Researcher: The target is a thiamine-binding protein domain-containing protein from Chitinophagaceae, with this sequence: MNTFTARVELHSASPIDYNNLYMEMQQESLVAAGPKAEGGNVEFKSKDKSSINEVIDAVVRAASKTGKKFSFTVMKDKNLDKLESRMRYHLQH

The starting design is an 87-residue minibinder: SREELEEAFRELRRFLERIMQPSAGYPARDPSGNPIFVIRLSPADERELEDIAARLARFLSGLNKEDIIEMVREFLADNRRVLQPEN

Predicted complex (target, then binder):
Amino acid sequence: MNTFTARVELHSASPIDYNNLYMEMQQESLVAAGPKAEGGNVEFKSKDKSSINEVIDAVVRAASKTGKKFSFTVMKDKNLDKLESRMRYHLQH
Amino acid sequence: SREELEEAFRELRRFLERIMQPSAGYPARDPSGNPIFVIRLSPADERELEDIAARLARFLSGLNKEDIIEMVREFLADNRRVLQPEN
Repeated sequence: MNTFTARVELHSASPIDYNNLYMEMQQESLVAAGPKAEGGNVEFKSKDKSSINEVIDAVVRAASKTGKKFSFTVMKDKNLDKLESRMRYHLQH
Repeated sequence: SREELEEAFRELRRFLERIMQPSAGYPARDPSGNPIFVIRLSPADERELEDIAARLARFLSGLNKEDIIEMVREFLADNRRVLQPEN
């Protein structure tokens, strides 16, 4: 199962705007993960989407409905672990 | 030493996690015209990556510094950012 992590920042937003974001993200099957980070970034997990583009589209749909400007990143979970493992393979030789 | 190798991997992970934050980059468009937020390495970031890669290369047979940097660049290219939708 591929999982993705989206980190989202709403610009010039109040706590109400973040509550709306949470509701809209839930409609896209993007579930809030972990405690809210200081500094405005909030984190969401995707379990049921098959590509990063599907996750990007879902985040854009959900965040756009808040009416606030936003920025976000999406990363496939375990990609950092995979990069490190590729490098560690060369230790075995 | 093994400690030096593990420190270099920890530094690589911290480096990548820092530059993958939403606030680190610039707006652009993908080939389809969708707004994206491109990860950009400053000259200081490039020097830091080069240092980490050189340290890792001392322990990794078959990969030189340039190979490691290329692997990191490919990793960064595979991860996307979007700033905001077009109005």

How does it sit?

Modeller: All structures and outcomes here are computed, with no binding measurements behind them. The binder's first and third helices, with a loop around L60, gather against the target helix running from N79 to H90. Hydrophobic side chains cover the target's L80, L83, M87 and L91, with salt bridges alongside. The binder's P22 and final strand lie against the target's sheet, near T73.

Researcher: Each trial builds on the best design so far, the template. What does I to W at position 68 do?

Modeller: Predicted affinity is lower. The binder's I68, in the third helix, rests on the target's M87. With tryptophan the binder has no reliable placement, perhaps because the large ring cannot fit there.

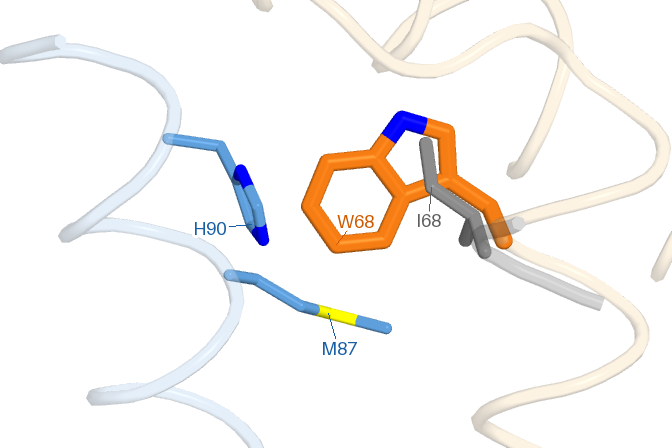
I to W at position 68 near the target's M87 and H90, with the old side chain gray, the new one orange and target residues blue. These views use one predicted model apiece and draw its polar contacts as dashes; the text counts only contacts that most of the models share.

Researcher: And E to Y at position 6?

Modeller: That lowers predicted affinity. E6, in the binder's first helix, forms a salt bridge with the target's R88. Tyrosine has no charge to offer, which may be why no dependable complex emerges.

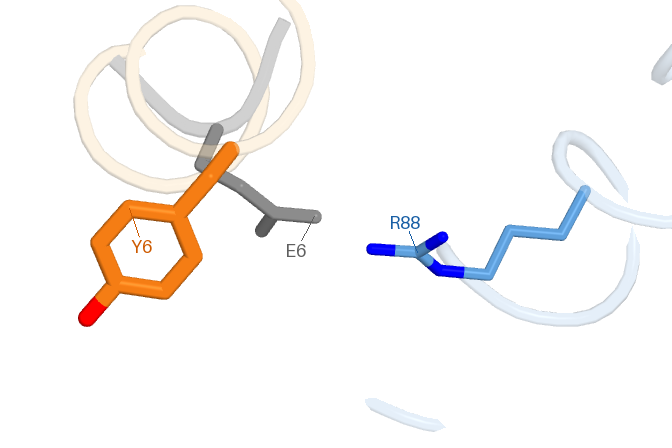
E to Y at position 6, beside the target's R88.

Researcher: What about F to W at position 9 with F to M at position 75?

Modeller: Together they give lower predicted affinity. The binder's F9 covers the target's E84, M87 and R88, while its F75 covers the target's N79, L80 and L83. Enlarging one ring and removing the other may spoil the fit, but the uncertain pose implicates neither swap alone.

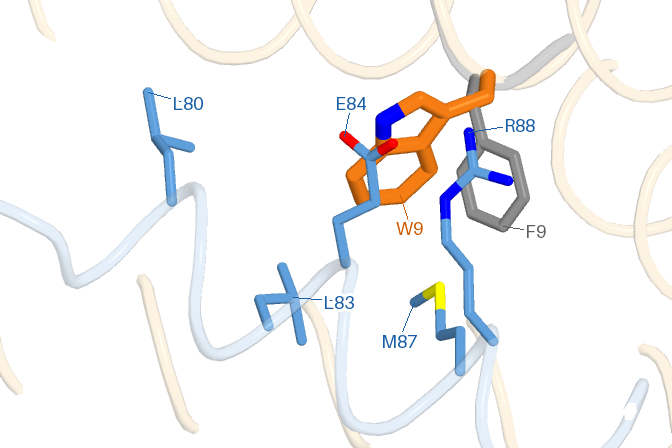
F to W at position 9, laid onto the earlier pose near the target's L80, E84, M87 and R88.

Researcher: How about R to S at position 13 with N to V at position 79?

Modeller: Predicted affinity comes out lower. The binder's R13 lies on the target's L80 and makes salt bridges with D81 and E84, which short, neutral serine cannot replace. The binder's N79 only grazes the target. I suspect the lost arginine, though the variant has no trustworthy pose and the swaps come together.

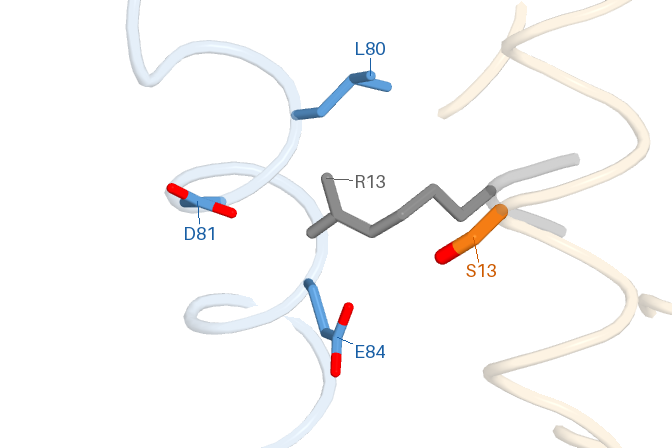
R to S at position 13, laid onto the earlier pose near the target's L80, D81 and E84.

Researcher: What follows from M to G at position 20 with Q to E at position 84?

Modeller: The pair has lower predicted affinity, and its placement is unclear. In the template, M20 meets the target's M75, and Q84, in the final strand, meets the target's K69. Glutamate might suit that lysine, while glycine removes packing and can loosen a helix. Their effects can't be separated.

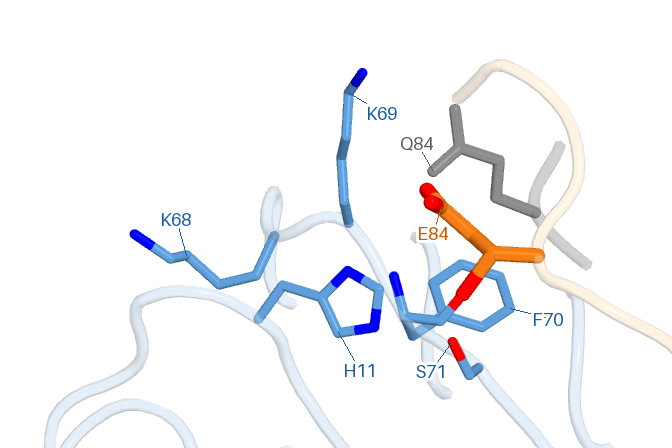
Q to E at position 84, near the target's K68, K69 and F70.

Researcher: And L to Y at position 16 with F to L at position 59?

Modeller: Predicted affinity is lower here. The binder's L16 sits against the target's L80, and its F59 just brushes L91. Tyrosine could crowd the interface, or the smaller leucine could weaken the binder's core. Without a credible pose, both remain guesses.

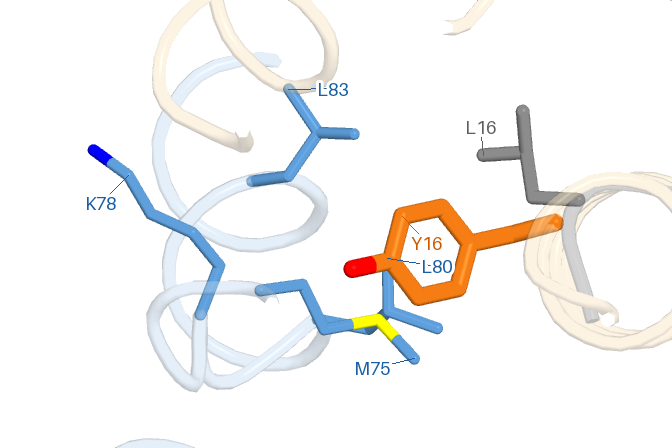
L to Y at position 16, near the target's M75, K78, L80 and L83.

Researcher: What about L to V at position 16 alone?

Modeller: Predicted affinity is about the same, so the template stays. Valine still reaches the target's L80, suggesting a smaller hydrophobic side chain suffices. The binder's final strand shifts, losing contacts with the target's F70 and F72 and adding one with K69.

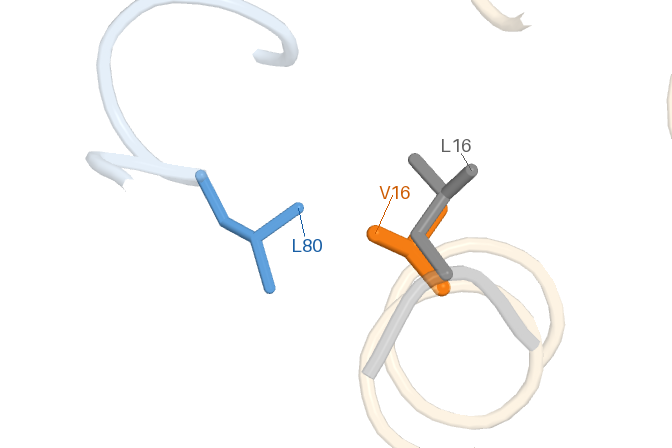
L to V at position 16 beside the target's L80, with the old binder laid onto the new pose.

Researcher: What do L to M at position 5 and F to Q at position 9 do together?

Modeller: They lower predicted affinity and leave the docking unresolved. The binder's L5 touches the target's L91, and methionine keeps its hydrophobic character. Polar glutamine seems a poorer substitute for the ring over the target's M87, although neither swap is isolated.

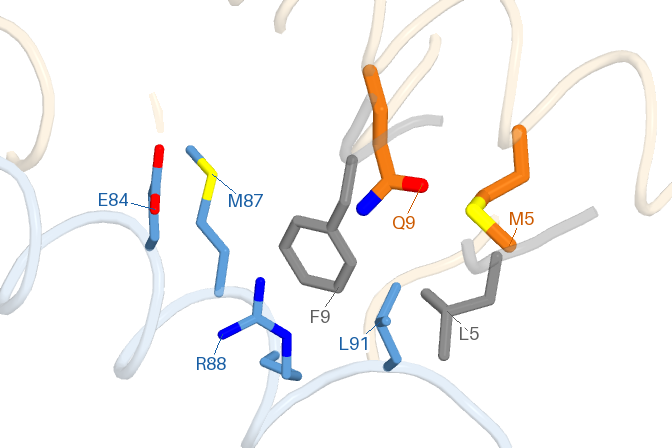
F to Q at position 9 and L to M at position 5, near the target's E84, M87, R88 and L91.

Researcher: And L to E at position 60 with M to V at position 71?

Modeller: The result is lower predicted affinity, with no convincing pose. The binder's L60 nestles against the target's M87, H90 and L91, and its M71 spans L83, R86 and M87. Burying a charge and shortening a hydrophobic side chain could each be costly.

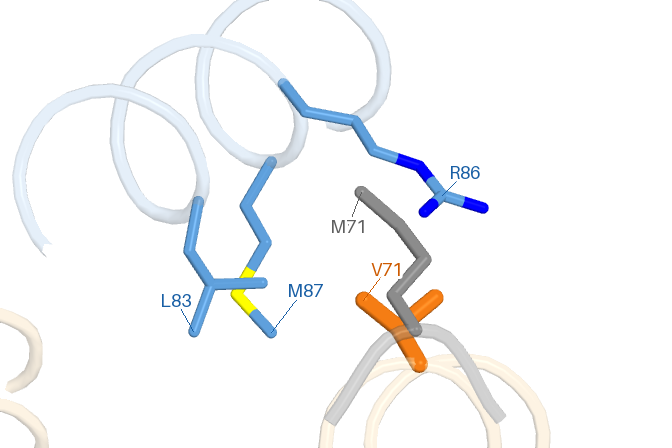
M to V at position 71, facing the target's L83, R86 and M87.

Researcher: How does R to E at position 13 fare?

Modeller: Its predicted affinity is lower. The swap puts a negative charge where arginine pairs with the target's acidic D81 and E84. Repulsion is a plausible reason the binder finds no settled position.

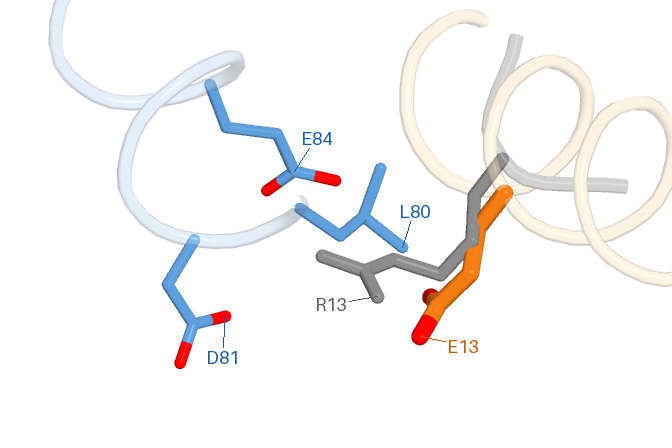
R to E at position 13, near the target's L80, D81 and E84.

Researcher: And E to R at position 74?

Modeller: Predicted affinity hardly moves. The binder's E74 only skims the target's R86, and arginine makes no lasting contact. The binder's V82 also leaves the target's F72. Charge at this peripheral position seems to matter little in this template.

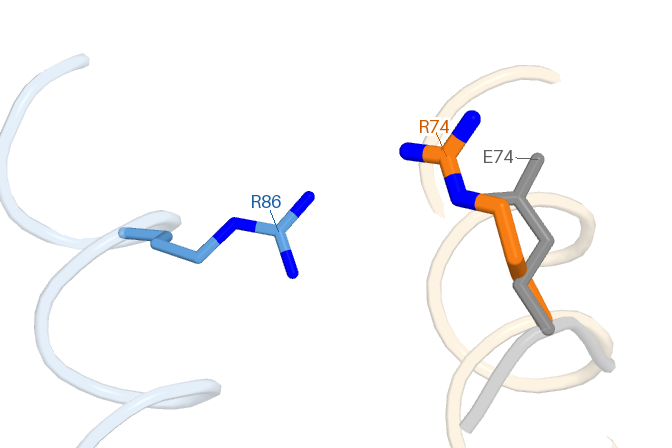
E to R at position 74, near the target's R86.

Researcher: What about E to D at position 17?

Modeller: There is little change in predicted affinity. The binder's E17 grazes the target's L80, while the shorter aspartate forms a salt bridge with the target's R7. Exposed salt bridges compete with water, which may explain the lack of benefit.

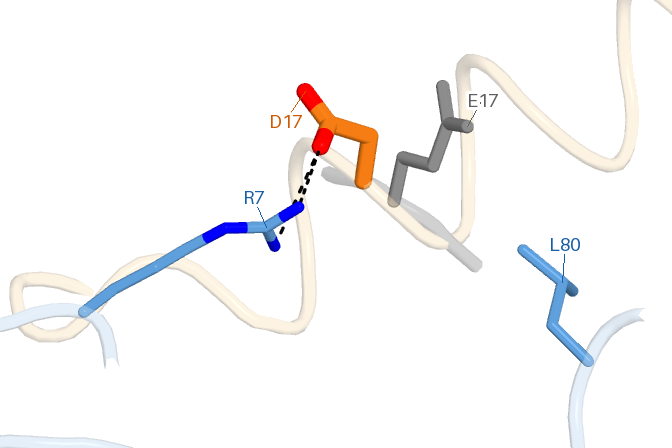
E to D at position 17, with the target's R7 and L80.

Researcher: And L to M at position 12?

Modeller: Predicted affinity stays level. The binder's L12 touches the target's M87, and methionine loses that steady contact. Other binder residues still cover M87, so this one may be dispensable.

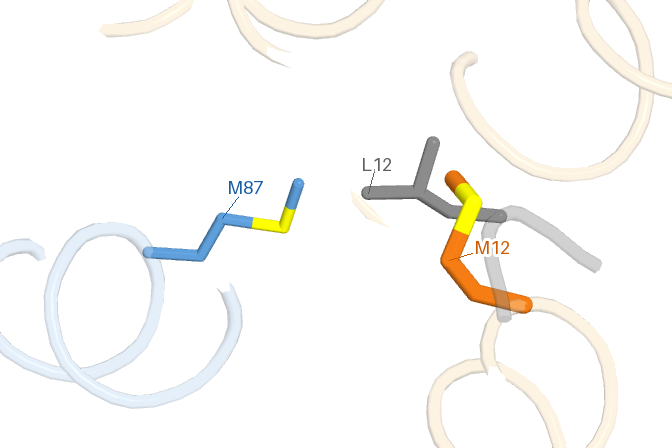
L to M at position 12, near the target's M87.

Researcher: What does M to F at position 20 give?

Modeller: Much the same predicted affinity. Phenylalanine keeps the packing against the target's M75, apparently an even exchange between hydrophobic side chains. A backbone hydrogen bond to the target's T73 appears, while the binder's R2 nears the target's like-charged R88.

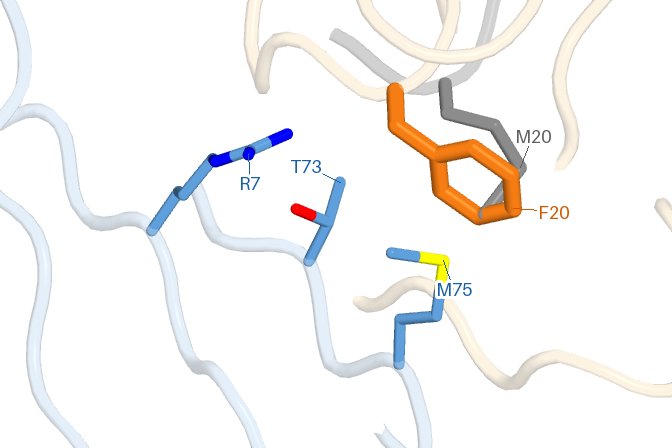
M to F at position 20, near the target's R7, T73 and M75.

Researcher: And R to A at position 13?

Modeller: Predicted affinity is lower, and the pose is undetermined. Alanine cannot pair with the target's D81 and E84 or stretch across L80. It adds no repulsion, so losing arginine's reach and charge seems enough to explain all the results at this position. The starting design remains the template.

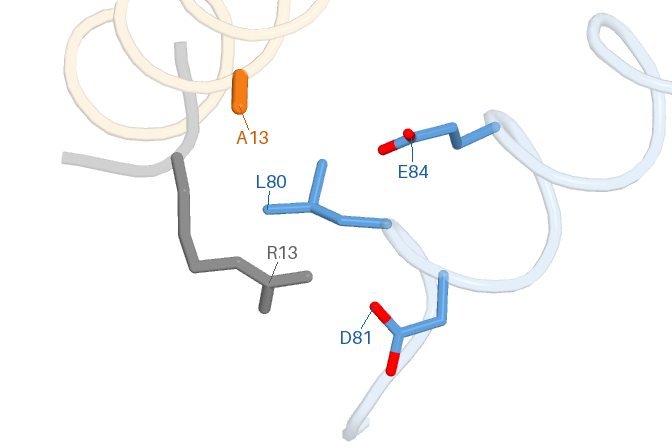
R to A at position 13, near the target's L80, D81 and E84.

Researcher: What about S to G at position 23 with R to M at position 81?

Modeller: Predicted affinity is far higher, and this becomes the template. The binder's loop residue S23 has no steady contact, and glycine just grazes the target's E9. In the final strand, methionine lies on the target's T73 as arginine does, but may suit that uncharged patch better. The binder's E17 gains a salt bridge with the target's R7, and its P35 reaches I56, while some packing on the target's F72, L83 and M87 goes. This trial cannot divide the credit.

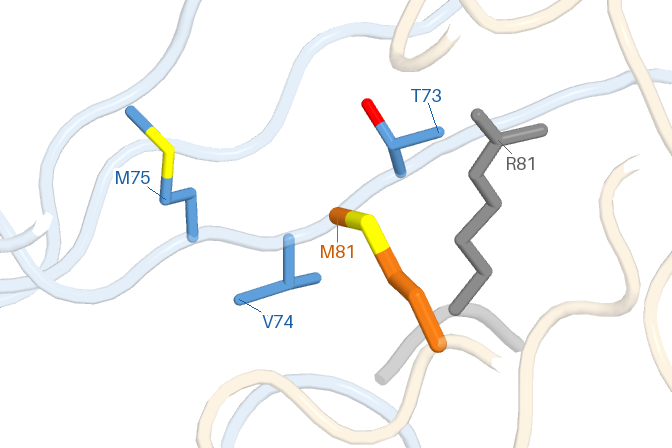
R to M at position 81 near the target's T73, V74 and M75, with the old binder laid onto the new pose.

Researcher: And M to R at position 20 with P to V at position 27?

Modeller: Predicted affinity is higher, so both swaps carry forward. The binder's R20 keeps methionine's contact with the target's M75 and backbone hydrogen bond to T73, and adds packing on R7 despite their like charges. In the binder's first strand, P27 scarcely reaches the target's F72, whereas valine, a good strand former, sits against it. The binder's P22 also gains the target's V8 and E9, and its R29 pairs with the target's D57. Broader coverage of the sheet may explain the joint gain.

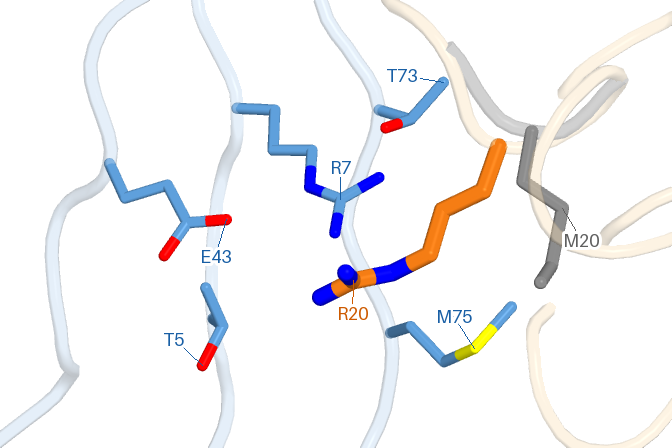
M to R at position 20, near the target's R7, T73 and M75.

Researcher: What happens with G to S at position 23?

Modeller: This gives higher predicted affinity and a new template. Glycine lightly touches the target's S71, and the restored serine lightly touches E9. The binder's P22 gains a backbone hydrogen bond to the target's S71 and its N79 reaches I52, while the salt bridge to the target's D57 and some contacts with N53 and I56 go. Serine may steady the loop. The result also suggests that M81 drives the earlier large gain, though the background now differs.

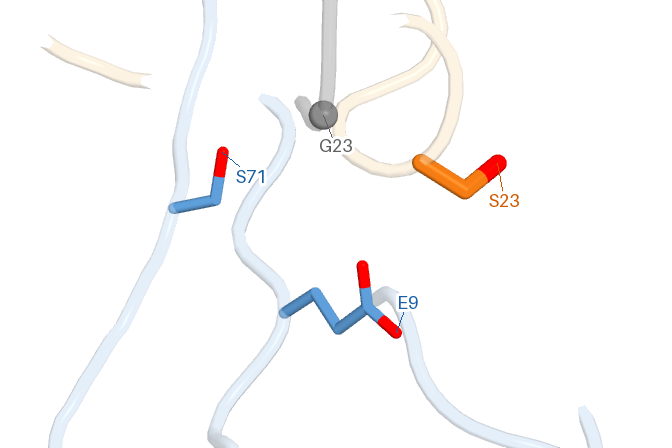
G to S at position 23, near the target's E9 and S71.

Researcher: And V to M at position 27?

Modeller: Predicted affinity is essentially unchanged, so valine stays. Both side chains lie against the target's S71 and F72. The binder's S23 gains a backbone hydrogen bond as P22 loses one, and its M81 moves from the target's M75 to T73, seemingly even trades.

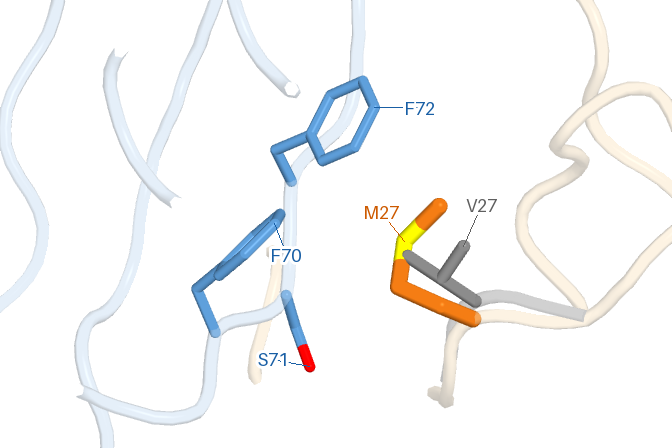
V to M at position 27, against the target's F70, S71 and F72.

Researcher: Which design is best overall?

Modeller: The one carrying M to R at position 20, P to V at position 27 and R to M at position 81. Its predicted affinity is far higher than the starting design's, and its modelled interface is well defined. Its sequence is: SREELEEAFRELRRFLERIRQPSAGYVARDPSGNPIFVIRLSPADERELEDIAARLARFLSGLNKEDIIEMVREFLADNRMVLQPEN

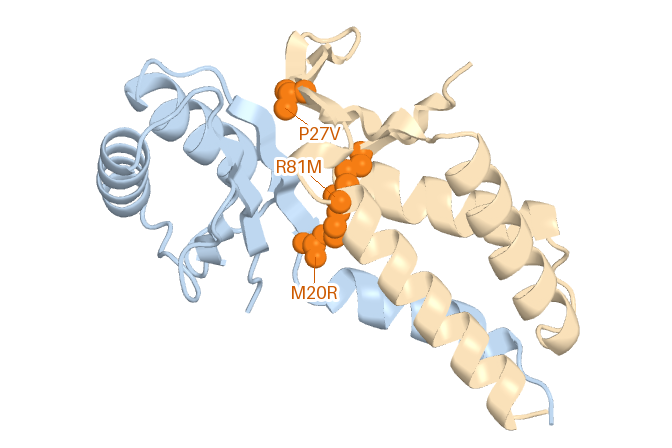
The final complex, with the target pale blue, the binder pale orange and side chains that differ from the start as orange spheres.

Researcher: So what does this target want from a binder?

Modeller: Along the target's helix, the predictions favor hydrophobic cover for L80, L83, M87 and L91, supplied by the binder's L5, F9, L16, L60, M71 and F75, though most of these are changed only in pairs. Beside that patch they favor complementary charges: binder R13 for the target's D81 and E84, and binder E6 for its R88.

On the sheet, they favor a long side chain at binder position 20, the P22 loop with serine at 23, valine or methionine at 27 against the target's F72, and probably methionine at 81 near the target's T73 and M75.

Binder positions 12, 16, 17 and 74 tolerate some change without predicted gain. The predictions argue against removing the charges at 6 and 13 or placing tryptophan at 68, and, less certainly, against polar side chains at 9 and 60, over the target's M87.